A binder that lies across a β-sheet has to suit a mixture of side chains, covering the greasy ones without leaving their polar neighbours short of hydrogen-bond partners. On this target, a DUF3168 domain-containing protein from Bacillota, the sheet sets isoleucine, valine and methionine among hydroxyl groups and charges, and the flanking loops carry glutamates. Every structure and every shift in binding described here is predicted computationally rather than measured.

Target sequence: MEVALRNLIENNIPELENEIYPTNAPEGHTKPYLVYTRITTKKIKTLEGFTNKEYLSFMFSIMANKYKDMKSLTKKVEDLLISLPQKQLDGFYIEDMDINNVHEVYEHELKVNRGIIDFTIYFEEVE

Starting design, a helical minibinder of 81 residues: MEEIFERTWEEFKQQYPNASDEALAFMRRQLRRLFNFLVEYGFDAVNFDNFGLETEQQRQQFAYLYQTMSMDLKEYRHRHQ

Predicted complex (target, then binder):
Amino acid sequence: MEVALRNLIENNIPELENEIYPTNAPEGHTKPYLVYTRITTKKIKTLEGFTNKEYLSFMFSIMANKYKDMKSLTKKVEDLLISLPQKQLDGFYIEDMDINNVHEVYEHELKVNRGIIDFTIYFEEVE
Amino acid sequence: MEEIFERTWEEFKQQYPNASDEALAFMRRQLRRLFNFLVEYGFDAVNFDNFGLETEQQRQQFAYLYQTMSMDLKEYRHRHQ
């Protein structure tokens, strides 16, 4: 799922191409960039056992030098995620997704504007 | 590096002004454990299951703390080489 989401964003948001990293960016990265963290993984279980359906929760953080750029990129990423329900993304069928929270902070240590998207995606693998 | 722990904690409290004292005490303990882990073992492989997170909200809160602290500690070390 992570690779599919990274590809989706890179293919649709040129500013983030090759600037999407797990949790922390390596030295030599440029701005803007996106980091992601998987919060929760759950395979869906019924009284009859586990299904092929899963959900994952993620936290995306988008870092940009200028506030307006952070706002614009955060909105573009949010809009891509909201567009996913009822579509196939790579080897996955996306049943639904929830935006749990969107907020913004200024990161004083990094001296950067940070947009944060916390979301859950519900999906199943397709052959 | 202790200043990064305290700043991250104060920022967390500002985002959850209505959290109970019990909830705050729990998350502060998990933040301390996370800080000690990141300082000793580095930034790449934190397993959320090792931190006693029982609710989705706790996991979301921890993800924020993990991203924030990881980025801040890495930047601090880079500047103080």

The binder's third helix supplies most of the starting interface, with help from its first helix and a loop.

## Mutant 1: Ser70Ala

Ser70Ala ranks lower than the starting design. Binder Ser70, in helix 3, only grazes target Thr23 and Asn24, yet without its hydroxyl the binder cannot be placed reliably. A small polar group may suit this polar loop better than a methyl does. The start remains the working design.

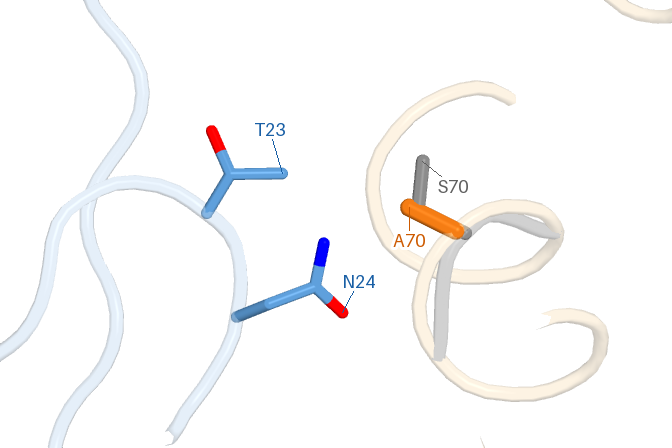
Ser70Ala beside target Thr23 and Asn24, with the old side chain in gray, the new one in orange and target residues in blue. In every panel, a dashed line is a polar contact in that particular model; the discussion ignores those that don't recur across predictions.

## Mutant 2: Phe48Leu + Arg59Met

The calculation disfavors Phe48Leu + Arg59Met, and the pair is dropped. Binder Phe48 reaches from a loop to target Thr37 and Ile39, while Arg59 in helix 3 hydrogen-bonds to target Thr40 and the Ile39 backbone. The mutant has no dependable bound arrangement. Methionine cannot replace those hydrogen bonds and leucine offers less surface than a ring, so either change could be responsible.

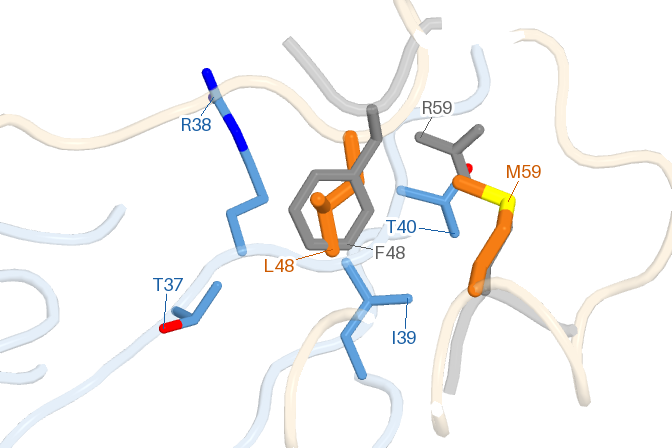
Phe48Leu + Arg59Met with target Thr37, Arg38, Ile39 and Thr40.

## Mutant 3: Glu11Ser + Glu75Arg

Glu11Ser + Glu75Arg ranks about level with the working design. Serine removes a negative charge in helix 1 that lay near target Glu107. In helix 3, Arg75 keeps the contact with target Leu110, leaves Glu109 and forms a salt bridge with Glu27. The charges look better matched, but packing on target Asp118 and Met63 is lost elsewhere, perhaps offsetting the benefit. Neither change is kept.

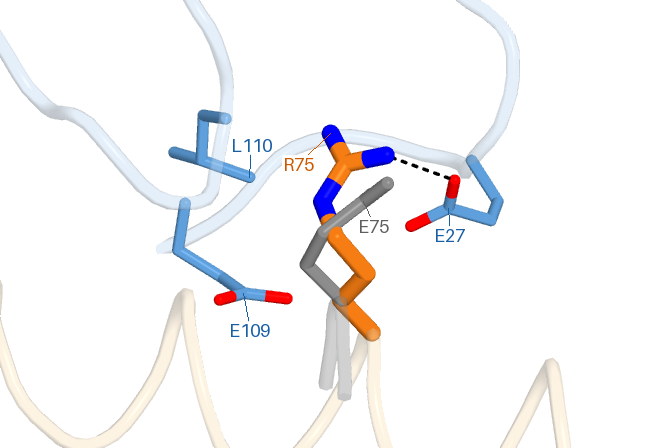
Glu75Arg with target Glu27, Glu109 and Leu110.

## Mutant 4: Gln67Arg + Lys74Glu

Gln67Arg + Lys74Glu is far less likely to bind, by the model, and is set aside. From the middle of helix 3, Gln67 hydrogen-bonds to target Thr37, Ser61, Arg114 and the Met59 backbone. Binder Lys74 rests on target Asn24 and bonds to the Ala25 backbone. No convincing complex emerges for the mutant. Arginine would bring bulk and positive charge beside target Arg114, and glutamate cannot donate a hydrogen bond as lysine does, so both are plausible causes.

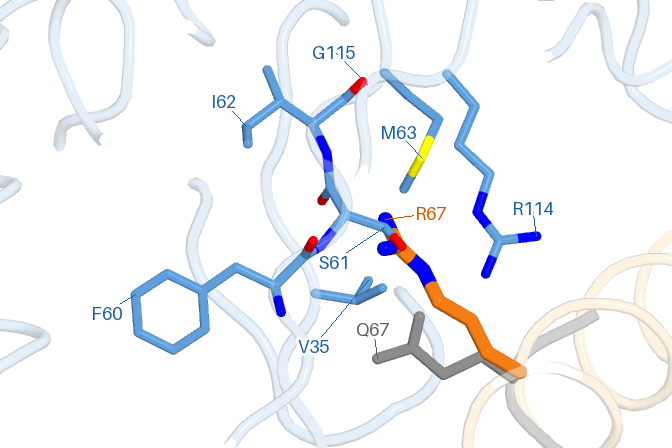
Gln67Arg laid onto the earlier design's pose, among target residues including Val35, Ser61, Met63 and Arg114.

## Mutant 5: Gln15Ile + Tyr66Phe

Gln15Ile + Tyr66Phe ranks higher and becomes the working design. In helix 1, Gln15 only brushed target His103 and Val105, whereas Ile15 packs against His103. In helix 3, Phe66 lies on target Thr23 and Thr37 as tyrosine did, so that contact needs no hydroxyl. Binder Phe43 also settles onto target Thr23 and Asn24, although binder Met71 leaves target Met63. Better nonpolar packing may explain the gain, but neither change can be credited alone.

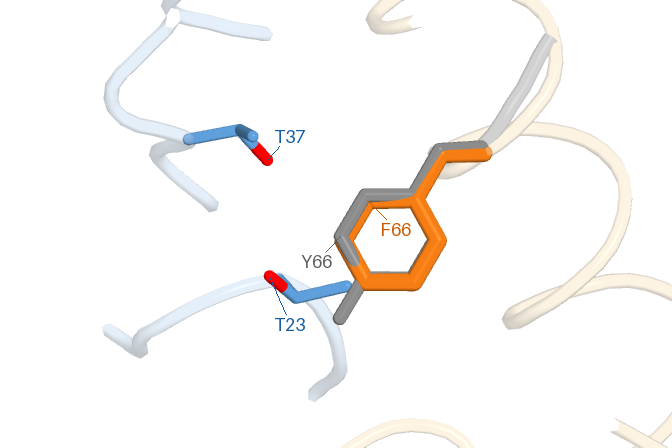
Tyr66Phe with target Thr23 and Thr37.

## Mutant 6: Phe43Pro

Phe43Pro is strongly disfavored by the calculation and is not kept. It removes the ring that a binder loop laid against target Thr23 and Asn24, and the mutant's placement becomes uncertain. Proline also restricts the backbone, but the contacts alone do not establish why the drop is so large.

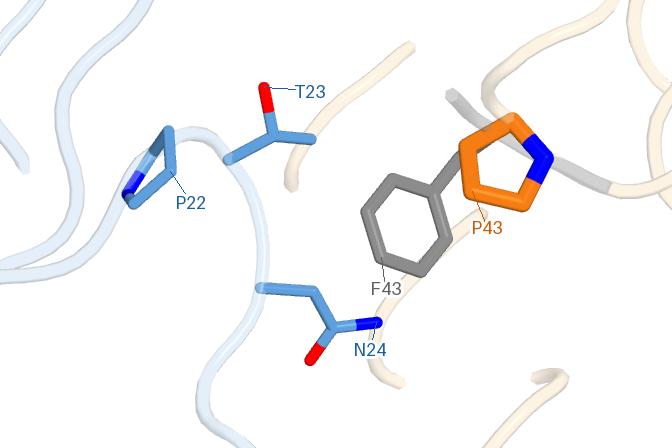
Phe43Pro superimposed on the earlier design's pose, near target Pro22, Thr23 and Asn24.

## Mutant 7: Met71Ile + Asp72Tyr

Met71Ile + Asp72Tyr is about as likely to bind as the working design, by the model. In helix 3, Tyr72 replaces a like-charge encounter with target Glu107 by a hydrogen bond and packing, and still touches Glu109. Binder Ile71 holds target Leu110 but lacks methionine's contact with Arg114. A gain at one position may cancel a loss at the other, and the working design stays as it is.

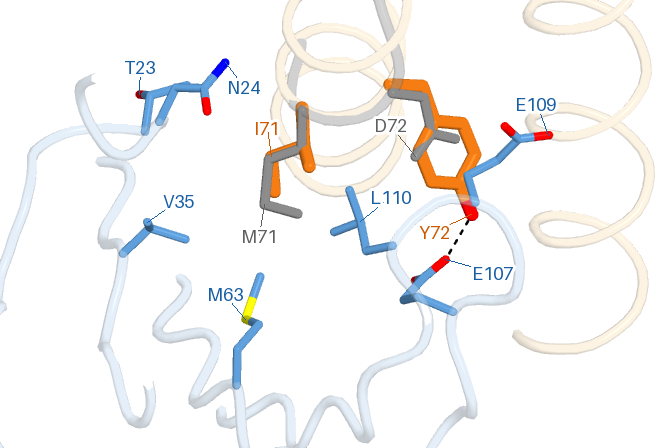
Met71Ile + Asp72Tyr with target residues including Val35, Met63, Glu107, Glu109 and Leu110.

## Mutant 8: Thr68Asn + Lys74Tyr

Thr68Asn + Lys74Tyr ranks far lower and is discarded. Both helix 3 residues made hydrogen bonds, Thr68 to target Arg114 and Lys74 to the backbone of target Ala25. The mutant yields no trustworthy pose. Asparagine may present its oxygen at an unsuitable distance, or a rigid tyrosine may fit the target loop less well than flexible lysine.

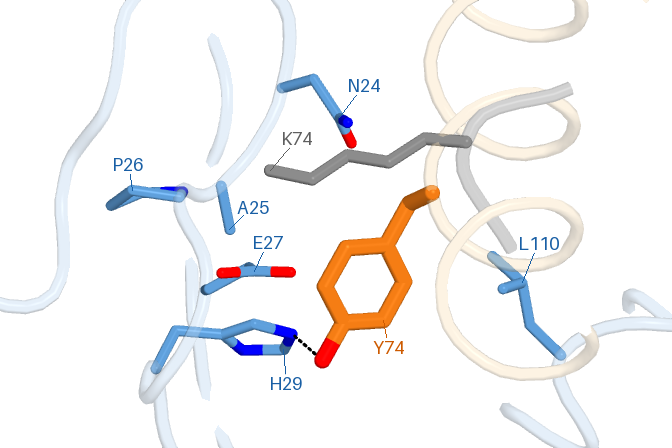
Lys74Tyr with target Asn24, Ala25, Pro26, Glu27, His29 and Leu110.

## Mutant 9: Gln67Trp + Arg79Tyr

The calculation heavily disfavors Gln67Trp + Arg79Tyr, so neither change is kept. Tryptophan is probably too large for the space where binder Gln67 bonds to target Thr37, Ser61 and Arg114, and it lacks the amide oxygen. Near the end of helix 3, tyrosine cannot reproduce the salt bridge from Arg79 to target Glu109. With no reliable complex to inspect, their shares of the loss remain unclear.

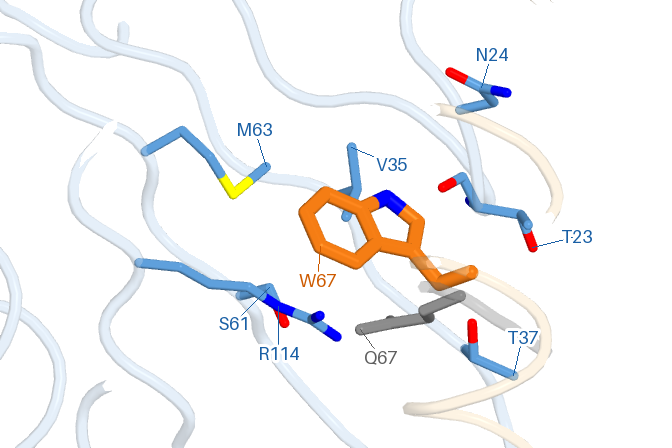
Gln67Trp laid onto the earlier design's pose, with target residues including Val35, Thr37, Ser61 and Arg114.

## Mutant 10: Ser70Asp

Ser70Asp is much less likely to bind, by the model, and is dropped. In the working design, the backbone of binder Ser70 hydrogen-bonds to target Asn24; the mutant has no well-defined position on the target. So close an approach may leave little room or water for a carboxylate. Since alanine also ranked lower, the position seems to prefer a small, polar, uncharged side chain.

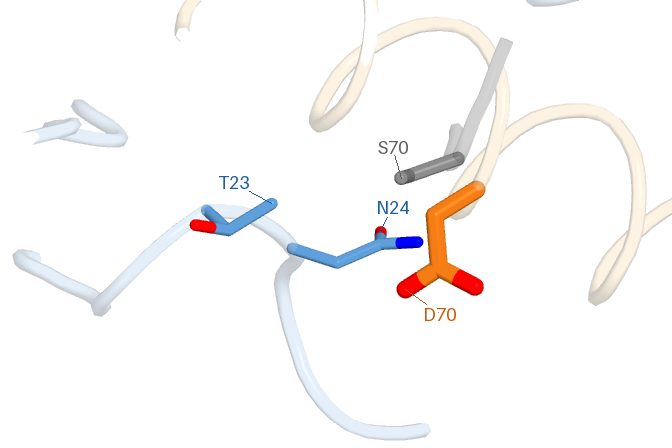
Ser70Asp superimposed on the earlier design's pose, beside target Thr23 and Asn24.

## Mutant 11: Ile15Val + Phe43Pro

Ile15Val + Phe43Pro ranks about the same as the working design and is not adopted. Binder Val15 still meets target His103, while Pro43 only skims target Asn24. Elsewhere, binder Met71 regains target Met63, and binder Lys74 and His78 pack against target Glu27. These contacts might compensate, though they do not clearly explain why proline alone fared so badly. The Phe43 ring is evidently not always required.

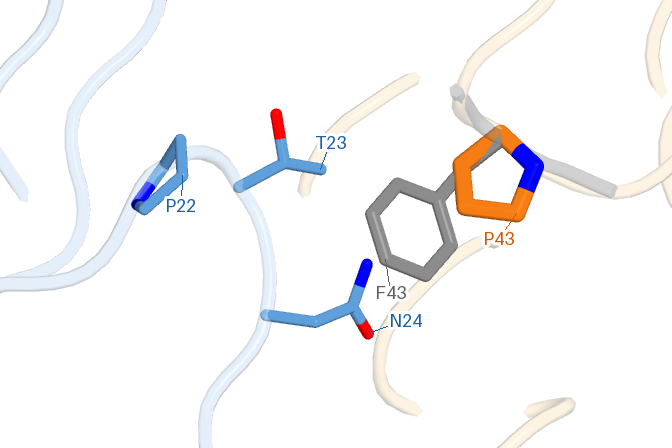
Phe43Pro with target Pro22, Thr23 and Asn24.

## Mutant 12: Gln60Arg + Tyr64Phe

Gln60Arg + Tyr64Phe is strongly favored by the calculation, and both helix 3 changes enter the working design. Binder Gln60 lay against target Ile39 and Asp118; arginine keeps those contacts, reaches target Asn100 and forms a salt bridge with Asp118. Binder Phe64 covers target Met59, Arg114 and Ile116 just as tyrosine did. The new charge pair is an attractive explanation, but removing a hydroxyl from a largely greasy patch may also help, and the two are not tested apart.

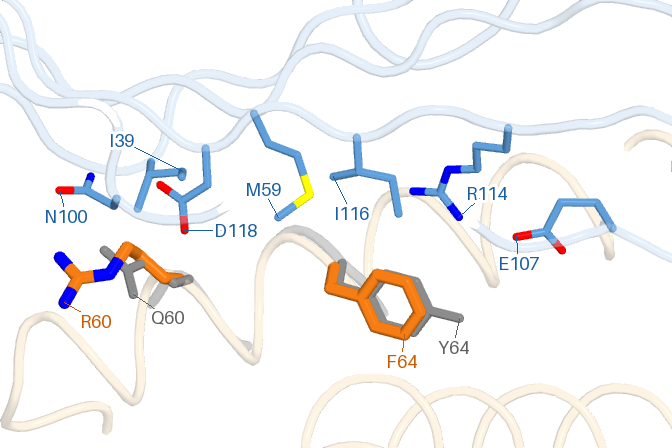
Gln60Arg + Tyr64Phe with target residues including Ile39, Met59, Asn100, Arg114, Ile116 and Asp118.

## Mutant 13: Leu31Gly

Leu31Gly is more likely to bind, by the model, and is carried forward. The position lies in binder helix 2, where neither leucine nor glycine makes lasting contact with the target. The new contact is elsewhere, between binder Met71 and target Val35. A small shift of the helices is conceivable, but glycine usually destabilizes a helix, and the contacts leave this result largely unexplained.

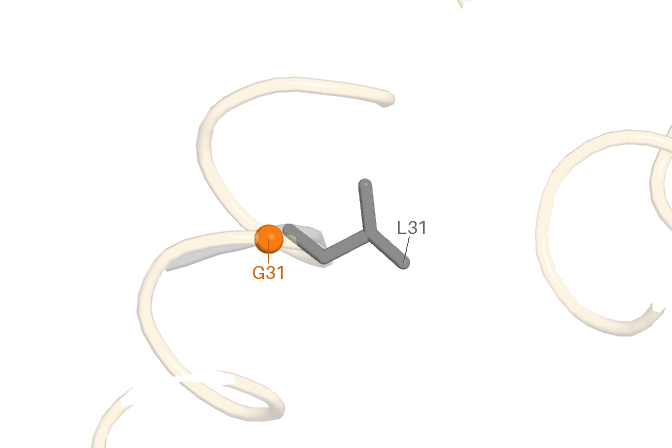
Leu31Gly, with no target residue near enough to be drawn.

## Mutant 14: Glu11Gln

Glu11Gln leaves the ranking essentially unchanged and is not retained. Binder Glu11 now lies against target Val105, close to the like charge of Glu107. Glutamine exchanges this for a hydrogen bond to the backbone of target Tyr106, and binder Ile4 gains contact with target Glu109. Relieving the repulsion may be worth little if water already screens it.

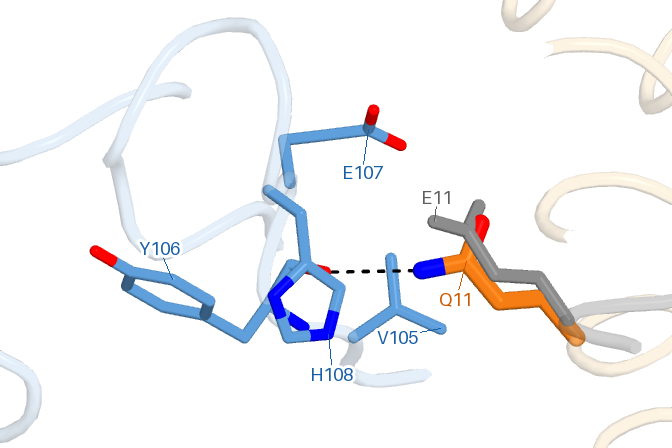
Glu11Gln with target Val105, Tyr106, Glu107 and His108.

## Mutant 15: Ala63Phe + Glu75Pro

Ala63Phe + Glu75Pro ranks far below the working design and is set aside. Binder Ala63 touched target Ile39, and phenylalanine extends that contact to Thr37. Binder Pro75, however, gives up glutamate's packing on target Glu109 and Leu110, and binder Glu56 loses its hold on target Thr40. Proline may distort helix 3, or the larger ring may lever it away from the sheet.

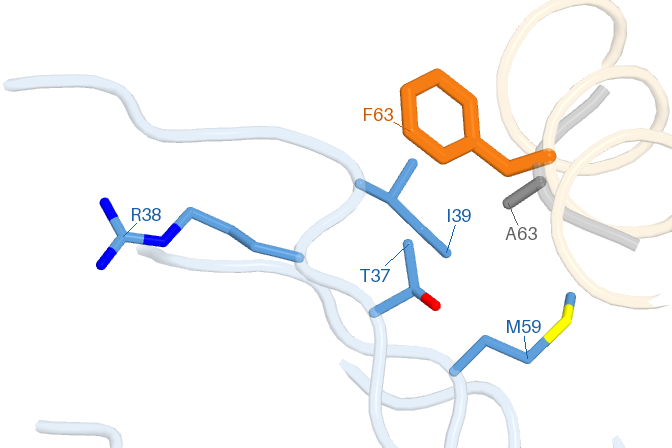
Ala63Phe with target Thr37, Arg38, Ile39 and Met59.

## Mutant 16: Arg7Ser

The calculation neither favors nor disfavors Arg7Ser. From helix 1, Arg7 lay against target His108 and formed a salt bridge with Glu109, whereas serine makes no persistent contact. That bridge appears to contribute little, perhaps because it is exposed or because binder Arg79 also pairs with the same glutamate. The working design keeps arginine.

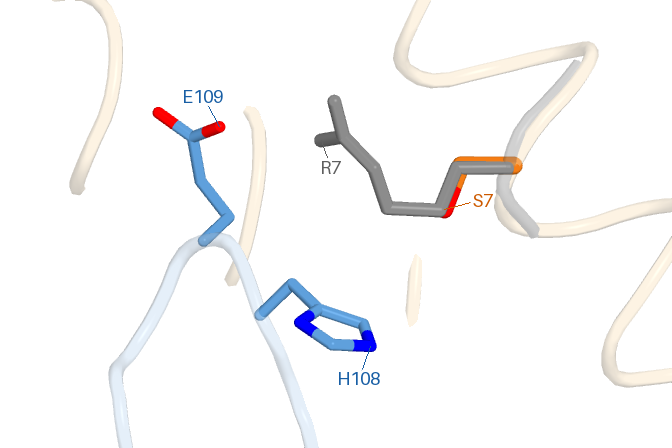
Arg7Ser with target His108 and Glu109.

## Mutant 17: Glu11Gln + Phe43Pro

Glu11Gln + Phe43Pro ranks roughly even with the working design and is not adopted. Binder Gln11 again bonds to the backbone of target Tyr106. Binder Pro43 retains only a faint touch on target Asn24, and the backbone bond from binder Ser70 to that residue disappears. Proline is thus tolerated in two combinations despite its large penalty alone, which suggests that its effect depends on the surrounding sequence.

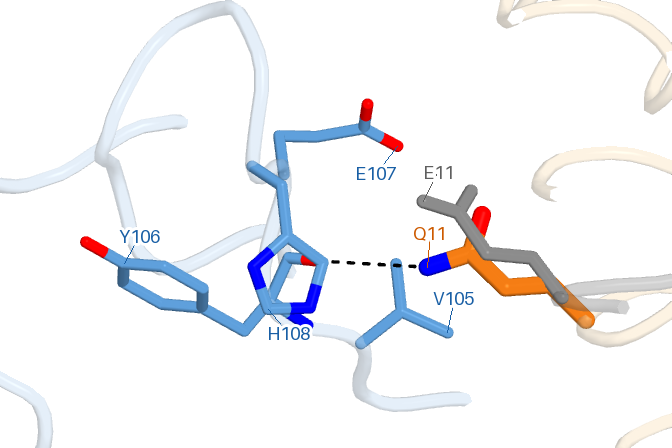
Glu11Gln alongside target Val105, Tyr106, Glu107 and His108.

## The resulting design

The best design overall is mutant 13, which carries Gln15Ile + Leu31Gly + Gln60Arg + Tyr64Phe + Tyr66Phe and ranks far higher than the start, with a confidently predicted interface.

Final sequence: MEEIFERTWEEFKQIYPNASDEALAFMRRQGRRLFNFLVEYGFDAVNFDNFGLETEQQRRQFAFLFQTMSMDLKEYRHRHQ

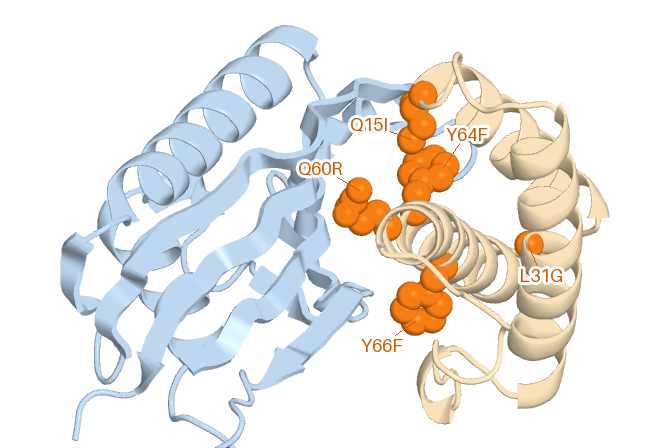
The whole final complex, with the target in pale blue, the binder in pale orange and side chains that differ from the start as orange spheres.

The predictions favor a helix laid across the sheet with a polar centre and nonpolar packing around it. At that centre, binder Gln67 bonds to target Thr37, Ser61 and Arg114, supported by binder Thr68. Binder Phe64 covers target Met59 and Ile116, binder Phe66 meets target Thr23 and Thr37, and binder Met71 spans target Val35, Met63 and Leu110. Toward the start of the helix, Arg59 bonds to the target strand at Ile39 and Thr40, and Arg60 pairs with target Asp118. Farther along, a small, neutral Ser70 and a flexible Lys74 suit the target loop around Asn24. Outside this helix, the favored design has a branched nonpolar residue at binder position 15 against target His103, and glycine at 31 for reasons that remain unclear.

The calculation disfavors alanine and especially aspartate at binder position 70. It also disfavors mutants with bulky replacements for Gln67, with Arg59 or Lys74 exchanged, or with proline in helix 3, although each of those lessons rests on paired changes. Proline at binder position 43 is a risk with no predicted reward, and adjusting charges at binder positions 7, 11 and 72 makes little difference in the mutants tried. What the predictions favor most is an intact hydrogen-bonding centre, flanked by nonpolar rings, with a positive side chain within reach of target Asp118.